Nanobody substitutions against a PAS domain S-box protein

A histidine in a loop, beside a leucine and an alanine, marked this site on a PAS domain S-box protein from Propionibacteriaceae. The site also took in helical residues and an arginine-rich strand. Nothing was tested at the bench, so all structures and effects on binding were model predictions.

Target: MACPGHRGTWPGPGHRRDHTTARHRATRGPLMSESTETMTELAAAALDQAGDGIIVIDPAGIIQLWNEQATALFGFTAEQAIGQNVEIIIPERLREAHEHGFDAAMATGHLASDGKPRRTRGVTADGGKVYVTMTFAVINGADGAAVGAVAVAREYVKE

Starting nanobody: QVQLVESGGGSVQAGGSLRLSCAASGSTSSIDAMGWYRQAPGKQRELVAAIFSSGRTKYADFVKGRFTISRDNAKNTVYLQMNSLKPEDTAVYYCKAEFLKDDVPFGVKAYWGQGTQVTVSS

Here is the predicted structure of the unmutated complex.
């Protein structure tokens, strides 16, 4: 059941497993299950403990992932940020230009920045201003369609 | 203040080749990306290939190695070499130039050419 198990409600998915006779979930083969769970745990920890802010948004601009360094940069906790439109960290006067470019990137699967680090103006949870150095990438699904975008951010340091 | 002029379109039999050109004029020194898009009747305009200021390229999946985008900086011209053409490649092909806007995460200014017709017959 682990494979087709979407990350829906853990206890809710009408079944983790069902055996020929009883509903007892048998212990999974330790080697394969432990290796897979360990790699998944490592990936999650790496994202959360990365030295840069990492933000993932869906095609509607809704925040899906927000790590600890994103909180340090922008002041929103993950609980506050996830589920919100990423515009919460974008100055109001820049939101229209951002939305236009973002919609085009989602429609085409293409970003002119191509991962080039760029100074970006942000807004913090307390209404303050911050400059960050950001990169952006479109996330494409198996069929080539854009399924979201990822931003990687660190504090902007003037040279 | 960029103007884009496409050329090189035309009619060809399946399996044939064409080379499209897009000459850029005006304030071309700060173009961040150029690309080719196509639009068949009744369909949405879609990316074919892009070339970035870094020289890196990107292709749509349907290209499958048949097309090559390249740039001649001395002429401010981007090319699309199209080989092994198929009837489903029939479309109007548009050139696009993009400039990134400072401080805006996804902000771009885009300029489009007038388009050039490519027709591939069985």

Numbering ran sequentially along each chain, without an antibody scheme. All substitutions were in the binder, and each mutant was built from and compared with the best design so far.

Ser54Tyr, in CDR2, made the modelled interface deteriorate sharply. The serine had only grazed target Asp114, and the mutant had no reliable pose. With little contact to lose, the bulk of the new ring was a plausible cause.

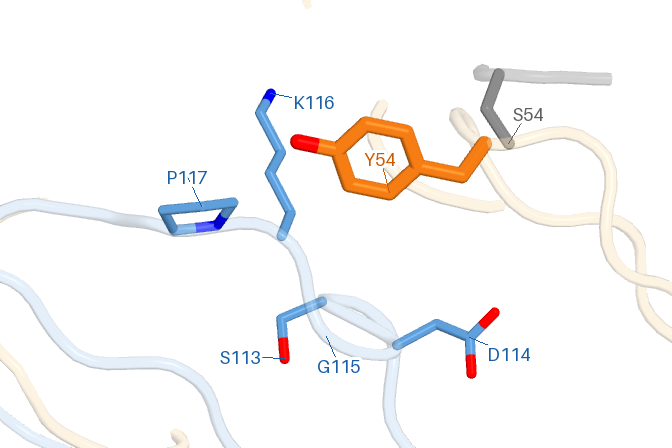
Ser54Tyr near target Asp114 and Lys116, with the old side chain gray, the new one orange and target residues blue. Each close-up shows one of several predicted models, with close polar atoms joined by dashes; the description keeps to bonds found in a majority of the models.

With Val104Thr/Phe106Tyr, in CDR3, the modelled interface deteriorated greatly. Binder Val104 had rested on target Leu94, Ala97 and His98. Binder Phe106 had nestled among target His98, Gly101, Phe102, Ala105, Leu111, Phe136 and Ala149, a largely nonpolar pocket. Both substitutions added a hydroxyl, and the pose became uncertain, but this pair could not show which was responsible.

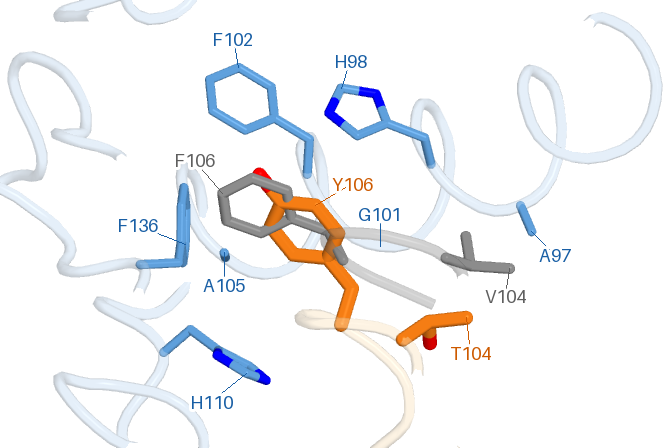
Val104Thr/Phe106Tyr with target Ala97, His98, Phe102 and Phe136.

Ser54Tyr/Phe106Tyr also brought a large deterioration in the modelled interface. No dependable pose replaced the light touch on target Asp114 or the packing in the pocket. Ser54Tyr had been damaging alone, so little could be learned about its partner.

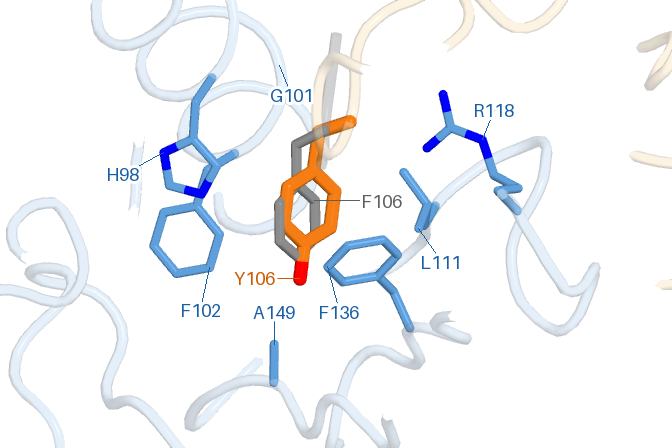
Phe106Tyr, from the pair with Ser54Tyr, among target His98, Phe102, Leu111 and Phe136.

For Phe106Tyr alone, the modelled interface deteriorated severely. One added hydroxyl was enough to leave the binder without a credible placement. Burying a hydroxyl is costly unless it finds a hydrogen-bond partner, and the pocket lined by target Phe102, Leu111 and Phe136 probably lacked either a partner or the room.

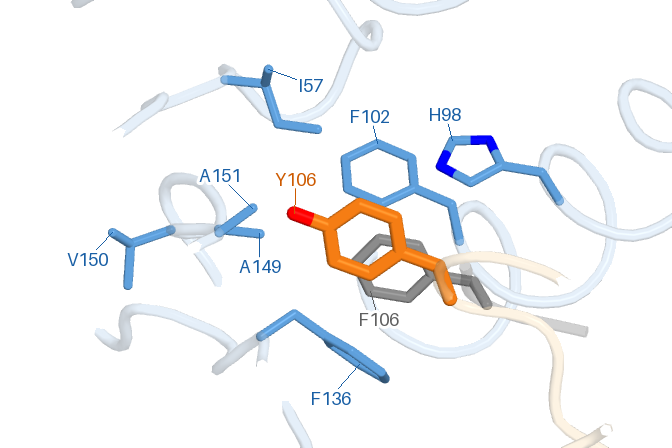
Phe106Tyr with target Ile57, Phe102, Phe136 and Ala149.

Pro105Tyr, in CDR3, led to a steep deterioration of the modelled interface. The proline had fitted against target Ile90, His98, Thr120 and Phe136, whereas the mutant could not be placed with confidence. Proline is compact and restrains the backbone, so tyrosine may have both crowded this spot and loosened the loop.

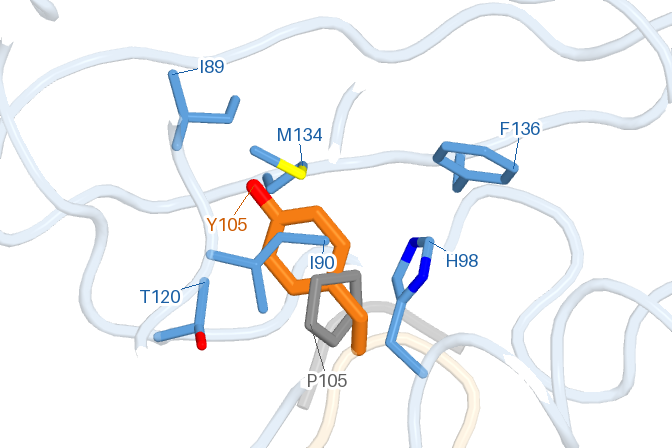
Pro105Tyr with target Ile90, His98, Thr120 and Phe136.

The CDR3 mutant Asp103Gln/Phe106His had a modelled interface that deteriorated badly. Binder Asp103 had formed a salt bridge with target Arg119 and lain against target Arg121, the two backbones hydrogen bonded. Glutamine removed the charge, while histidine put a smaller, polar ring where phenylalanine had filled the pocket. Either could have explained the lack of a trustworthy pose.

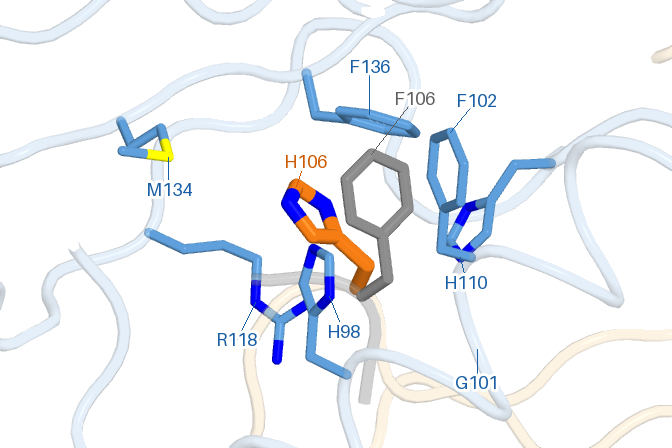
Phe106His, from the pair with Asp103Gln, among target His98, Phe102, Met134 and Phe136.

After Asp32Leu, in CDR1, the modelled interface deteriorated by a wide margin. The aspartate had made a salt bridge with target Lys116, which leucine could not do, and no convincing pose emerged. A greasy side chain may have been ill suited to this charged surrounding.

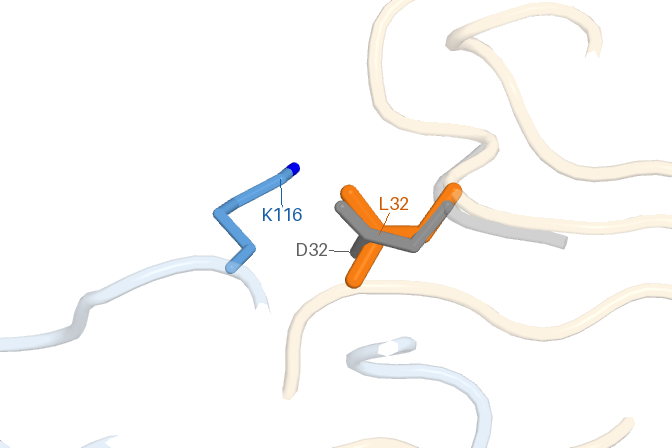
Asp32Leu beside target Lys116, with the mutant laid onto the earlier design's pose.

Phe52Arg, in CDR2, left the modelled interface about level. The phenylalanine had covered target His110, Ala112 and Asp114. Arginine instead hydrogen bonded to the Asp114 backbone and leaned on target Lys116. Binder Tyr37 gained a hydrogen bond to the target His110 backbone, and binder Ala33 and Ala50 found new packing. However, binder Arg56 lost its salt bridge to target Asp114, and binder Lys58 and Glu98 lost hydrogen bonds. Gains and losses seemed to cancel, and the starting design was retained.

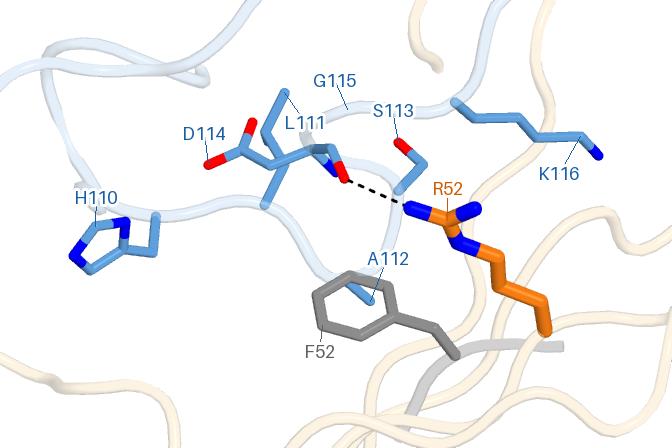
Phe52Arg with target His110, Ala112, Asp114 and Lys116.

Under Ser53Asn/Asp102Gly, the modelled interface deteriorated heavily. Binder Ser53, in CDR2, had just brushed target Lys116, while binder Asp102, in CDR3, had formed a salt bridge with target Arg118. The mutant's pose was unresolved. Glycine removed a charge and may have made the loop floppier, but its effect could not be separated from the asparagine's.

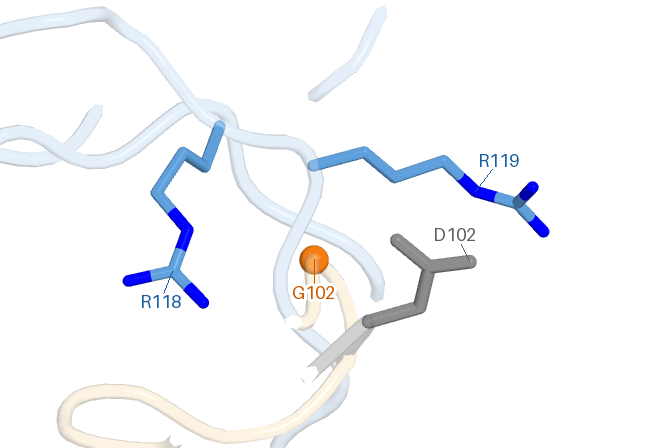
Asp102Gly, from the pair with Ser53Asn, near target Arg118 and Arg119.

With Arg56Thr, in CDR2, the modelled interface improved. The arginine had lain against target Asp114 in a salt bridge, whereas threonine packed on target His110. Binder Leu47, in the framework, gained packing on target Ala107 and Thr108, and binder Phe52 left target Asp114 and reached Thr108. Binder Ala33 parted from target Ala112. The shorter side chain apparently let the binder settle toward the helix. Binder Asp32 also lost its salt bridge, so that bond alone seemed unlikely to explain the Asp32Leu result. This mutant became the best design so far.

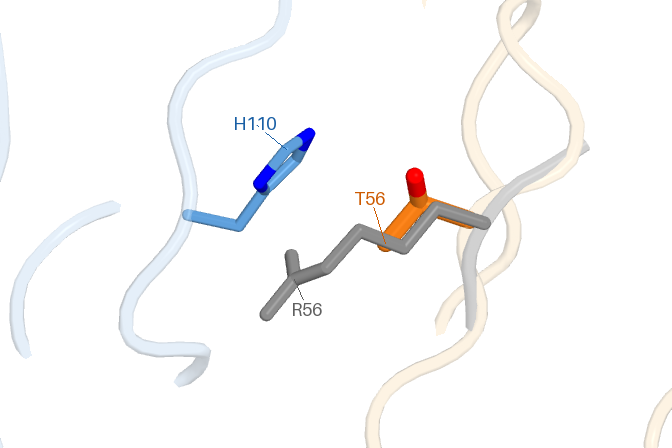
Arg56Thr beside target His110, with the old binder laid onto the new pose.

Ser54Tyr on the Thr56 background made the modelled interface deteriorate drastically. The serine now skimmed target His110 rather than Asp114, yet tyrosine again yielded no reliable pose. The shift had evidently not made the ring acceptable.

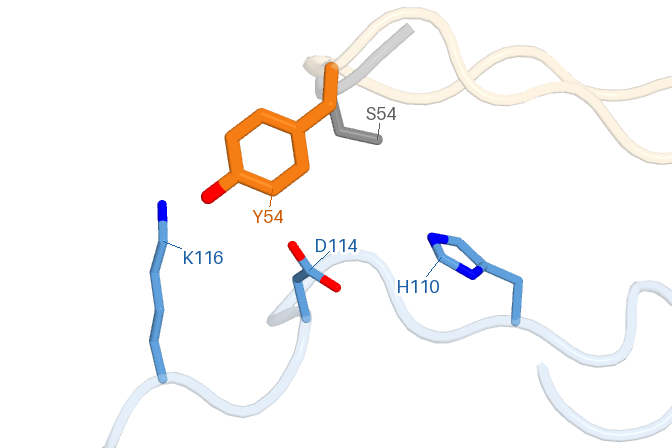
Ser54Tyr near target His110, Asp114 and Lys116, with the mutant laid onto the earlier design's pose.

Phe52Tyr/Glu98Tyr produced a major deterioration of the modelled interface. Binder Phe52 had been lying across target Thr108, His110, Leu111 and Ala112, while binder Glu98, in CDR3, by then scarcely reached target Ala104. The mutant's placement was doubtful. A hydroxyl in the packed patch or a bulky ring at position 98 could have been the cause.

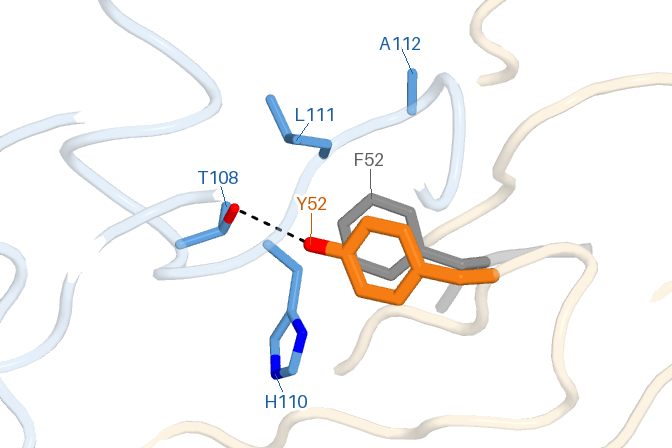
Phe52Tyr, from the pair with Glu98Tyr, against target Thr108, His110, Leu111 and Ala112.

For Thr56Ile/Lys109Asp, the modelled interface improved. Isoleucine kept the threonine's packing on target His110 and offered the ring more nonpolar surface. In CDR3, binder Lys109 had made no lasting contact, and the aspartate only grazed target Ala97. Binder Phe106 additionally reached target Ile57. Better packing, or a charge more suited to an arginine-rich site, might have helped, but neither substitution was tried alone. Both were carried forward.

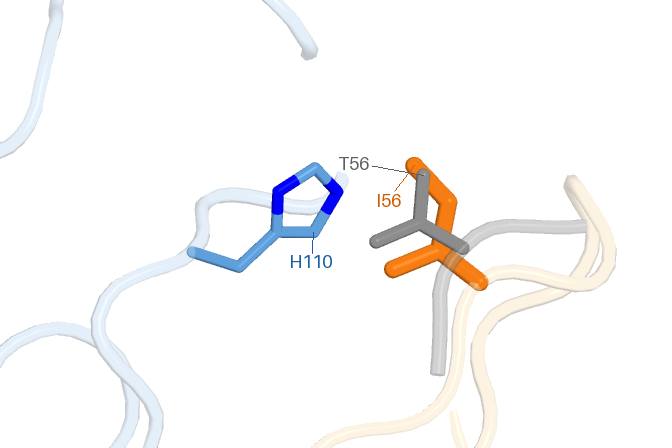
Thr56Ile, from the pair with Lys109Asp, against target His110.

Ser54Tyr on the Ile56/Asp109 background caused the modelled interface to deteriorate strongly. The serine had no persistent target contact. This time tyrosine could be placed, against target Asp114, while binder Phe106 lost its touch on target Ile57. The ring may have disturbed the binder's seating, though these small changes did not explain so large a drop.

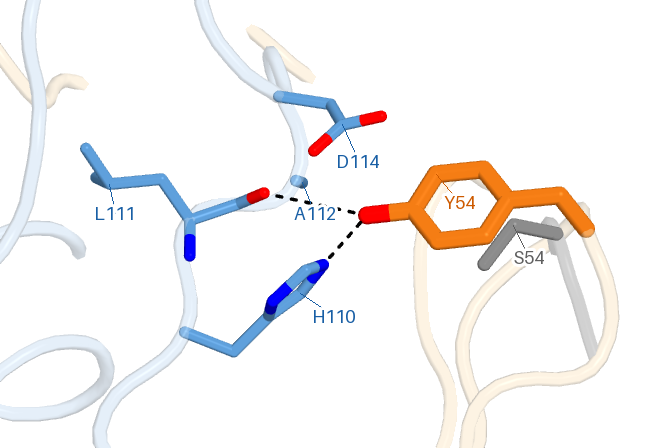
Ser54Tyr with target His110, Leu111, Ala112 and Asp114.

With Val104Thr alone, the modelled interface improved. Threonine, close to valine in shape, kept the packing on target Leu94 and His98, gave up Ala97, and hydrogen bonded through its backbone to target Arg118. Binder Lys101 also gained a backbone hydrogen bond to that arginine and packed on target Leu94, while binder Phe52 gained packing on target Leu111. In exchange, binder Asp102 lost its salt bridge, binder Asp103 a backbone bond to target Arg119, and binder Pro105 its contact with target Ile90. CDR3 seemed to have resettled around Arg118. Threonine was kept, and the earlier Val104Thr/Phe106Tyr result most likely reflected the tyrosine, although the background differed.

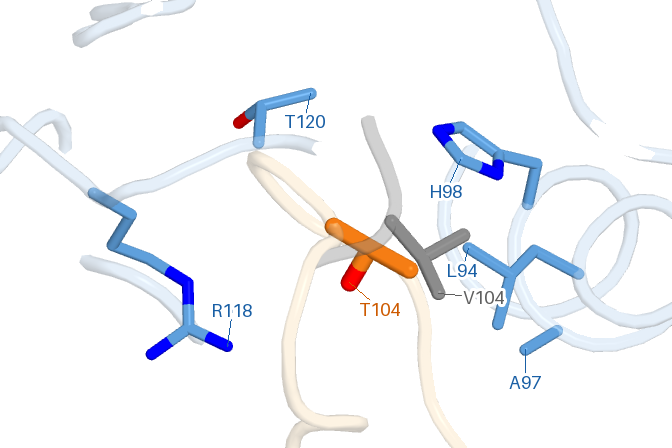
Val104Thr with target Leu94, Ala97, His98, Arg118 and Thr120.

The best design overall carried Arg56Ile/Val104Thr/Lys109Asp. Its modelled interface was confidently placed and greatly improved over the start.

Final nanobody: QVQLVESGGGSVQAGGSLRLSCAASGSTSSIDAMGWYRQAPGKQRELVAAIFSSGITKYADFVKGRFTISRDNAKNTVYLQMNSLKPEDTAVYYCKAEFLKDDTPFGVDAYWGQGTQVTVSS

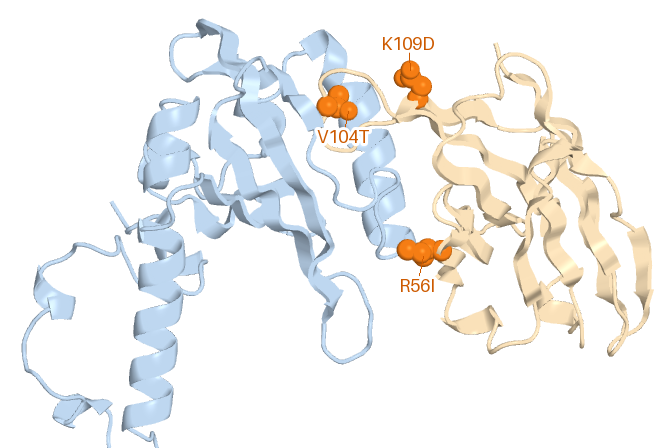
The final complex, with the target pale blue, the binder pale orange and side chains that differ from the start as orange spheres.

Overall, the predictions favored a CDR3 anchored by Phe106 in the nonpolar pocket of target Phe102, Leu111 and Phe136, with compact Pro105 against target His98, Thr120 and Met134. They favored small, branched Thr104 by target Leu94 and His98, acidic Asp103 facing target Arg119, and backbone hydrogen bonds to target Arg118 and Arg121. Around target Thr108, His110 and Ala112, they favored packing from binder Leu47, Phe52 and an uncharged, branched residue at 56, with arginine tolerated at 52 in the starting design. Binder Asp109 was compatible, though its own contribution was unknown. The clearest things to avoid were tyrosine at binder positions 54, 105 and 106, and leucine at 32.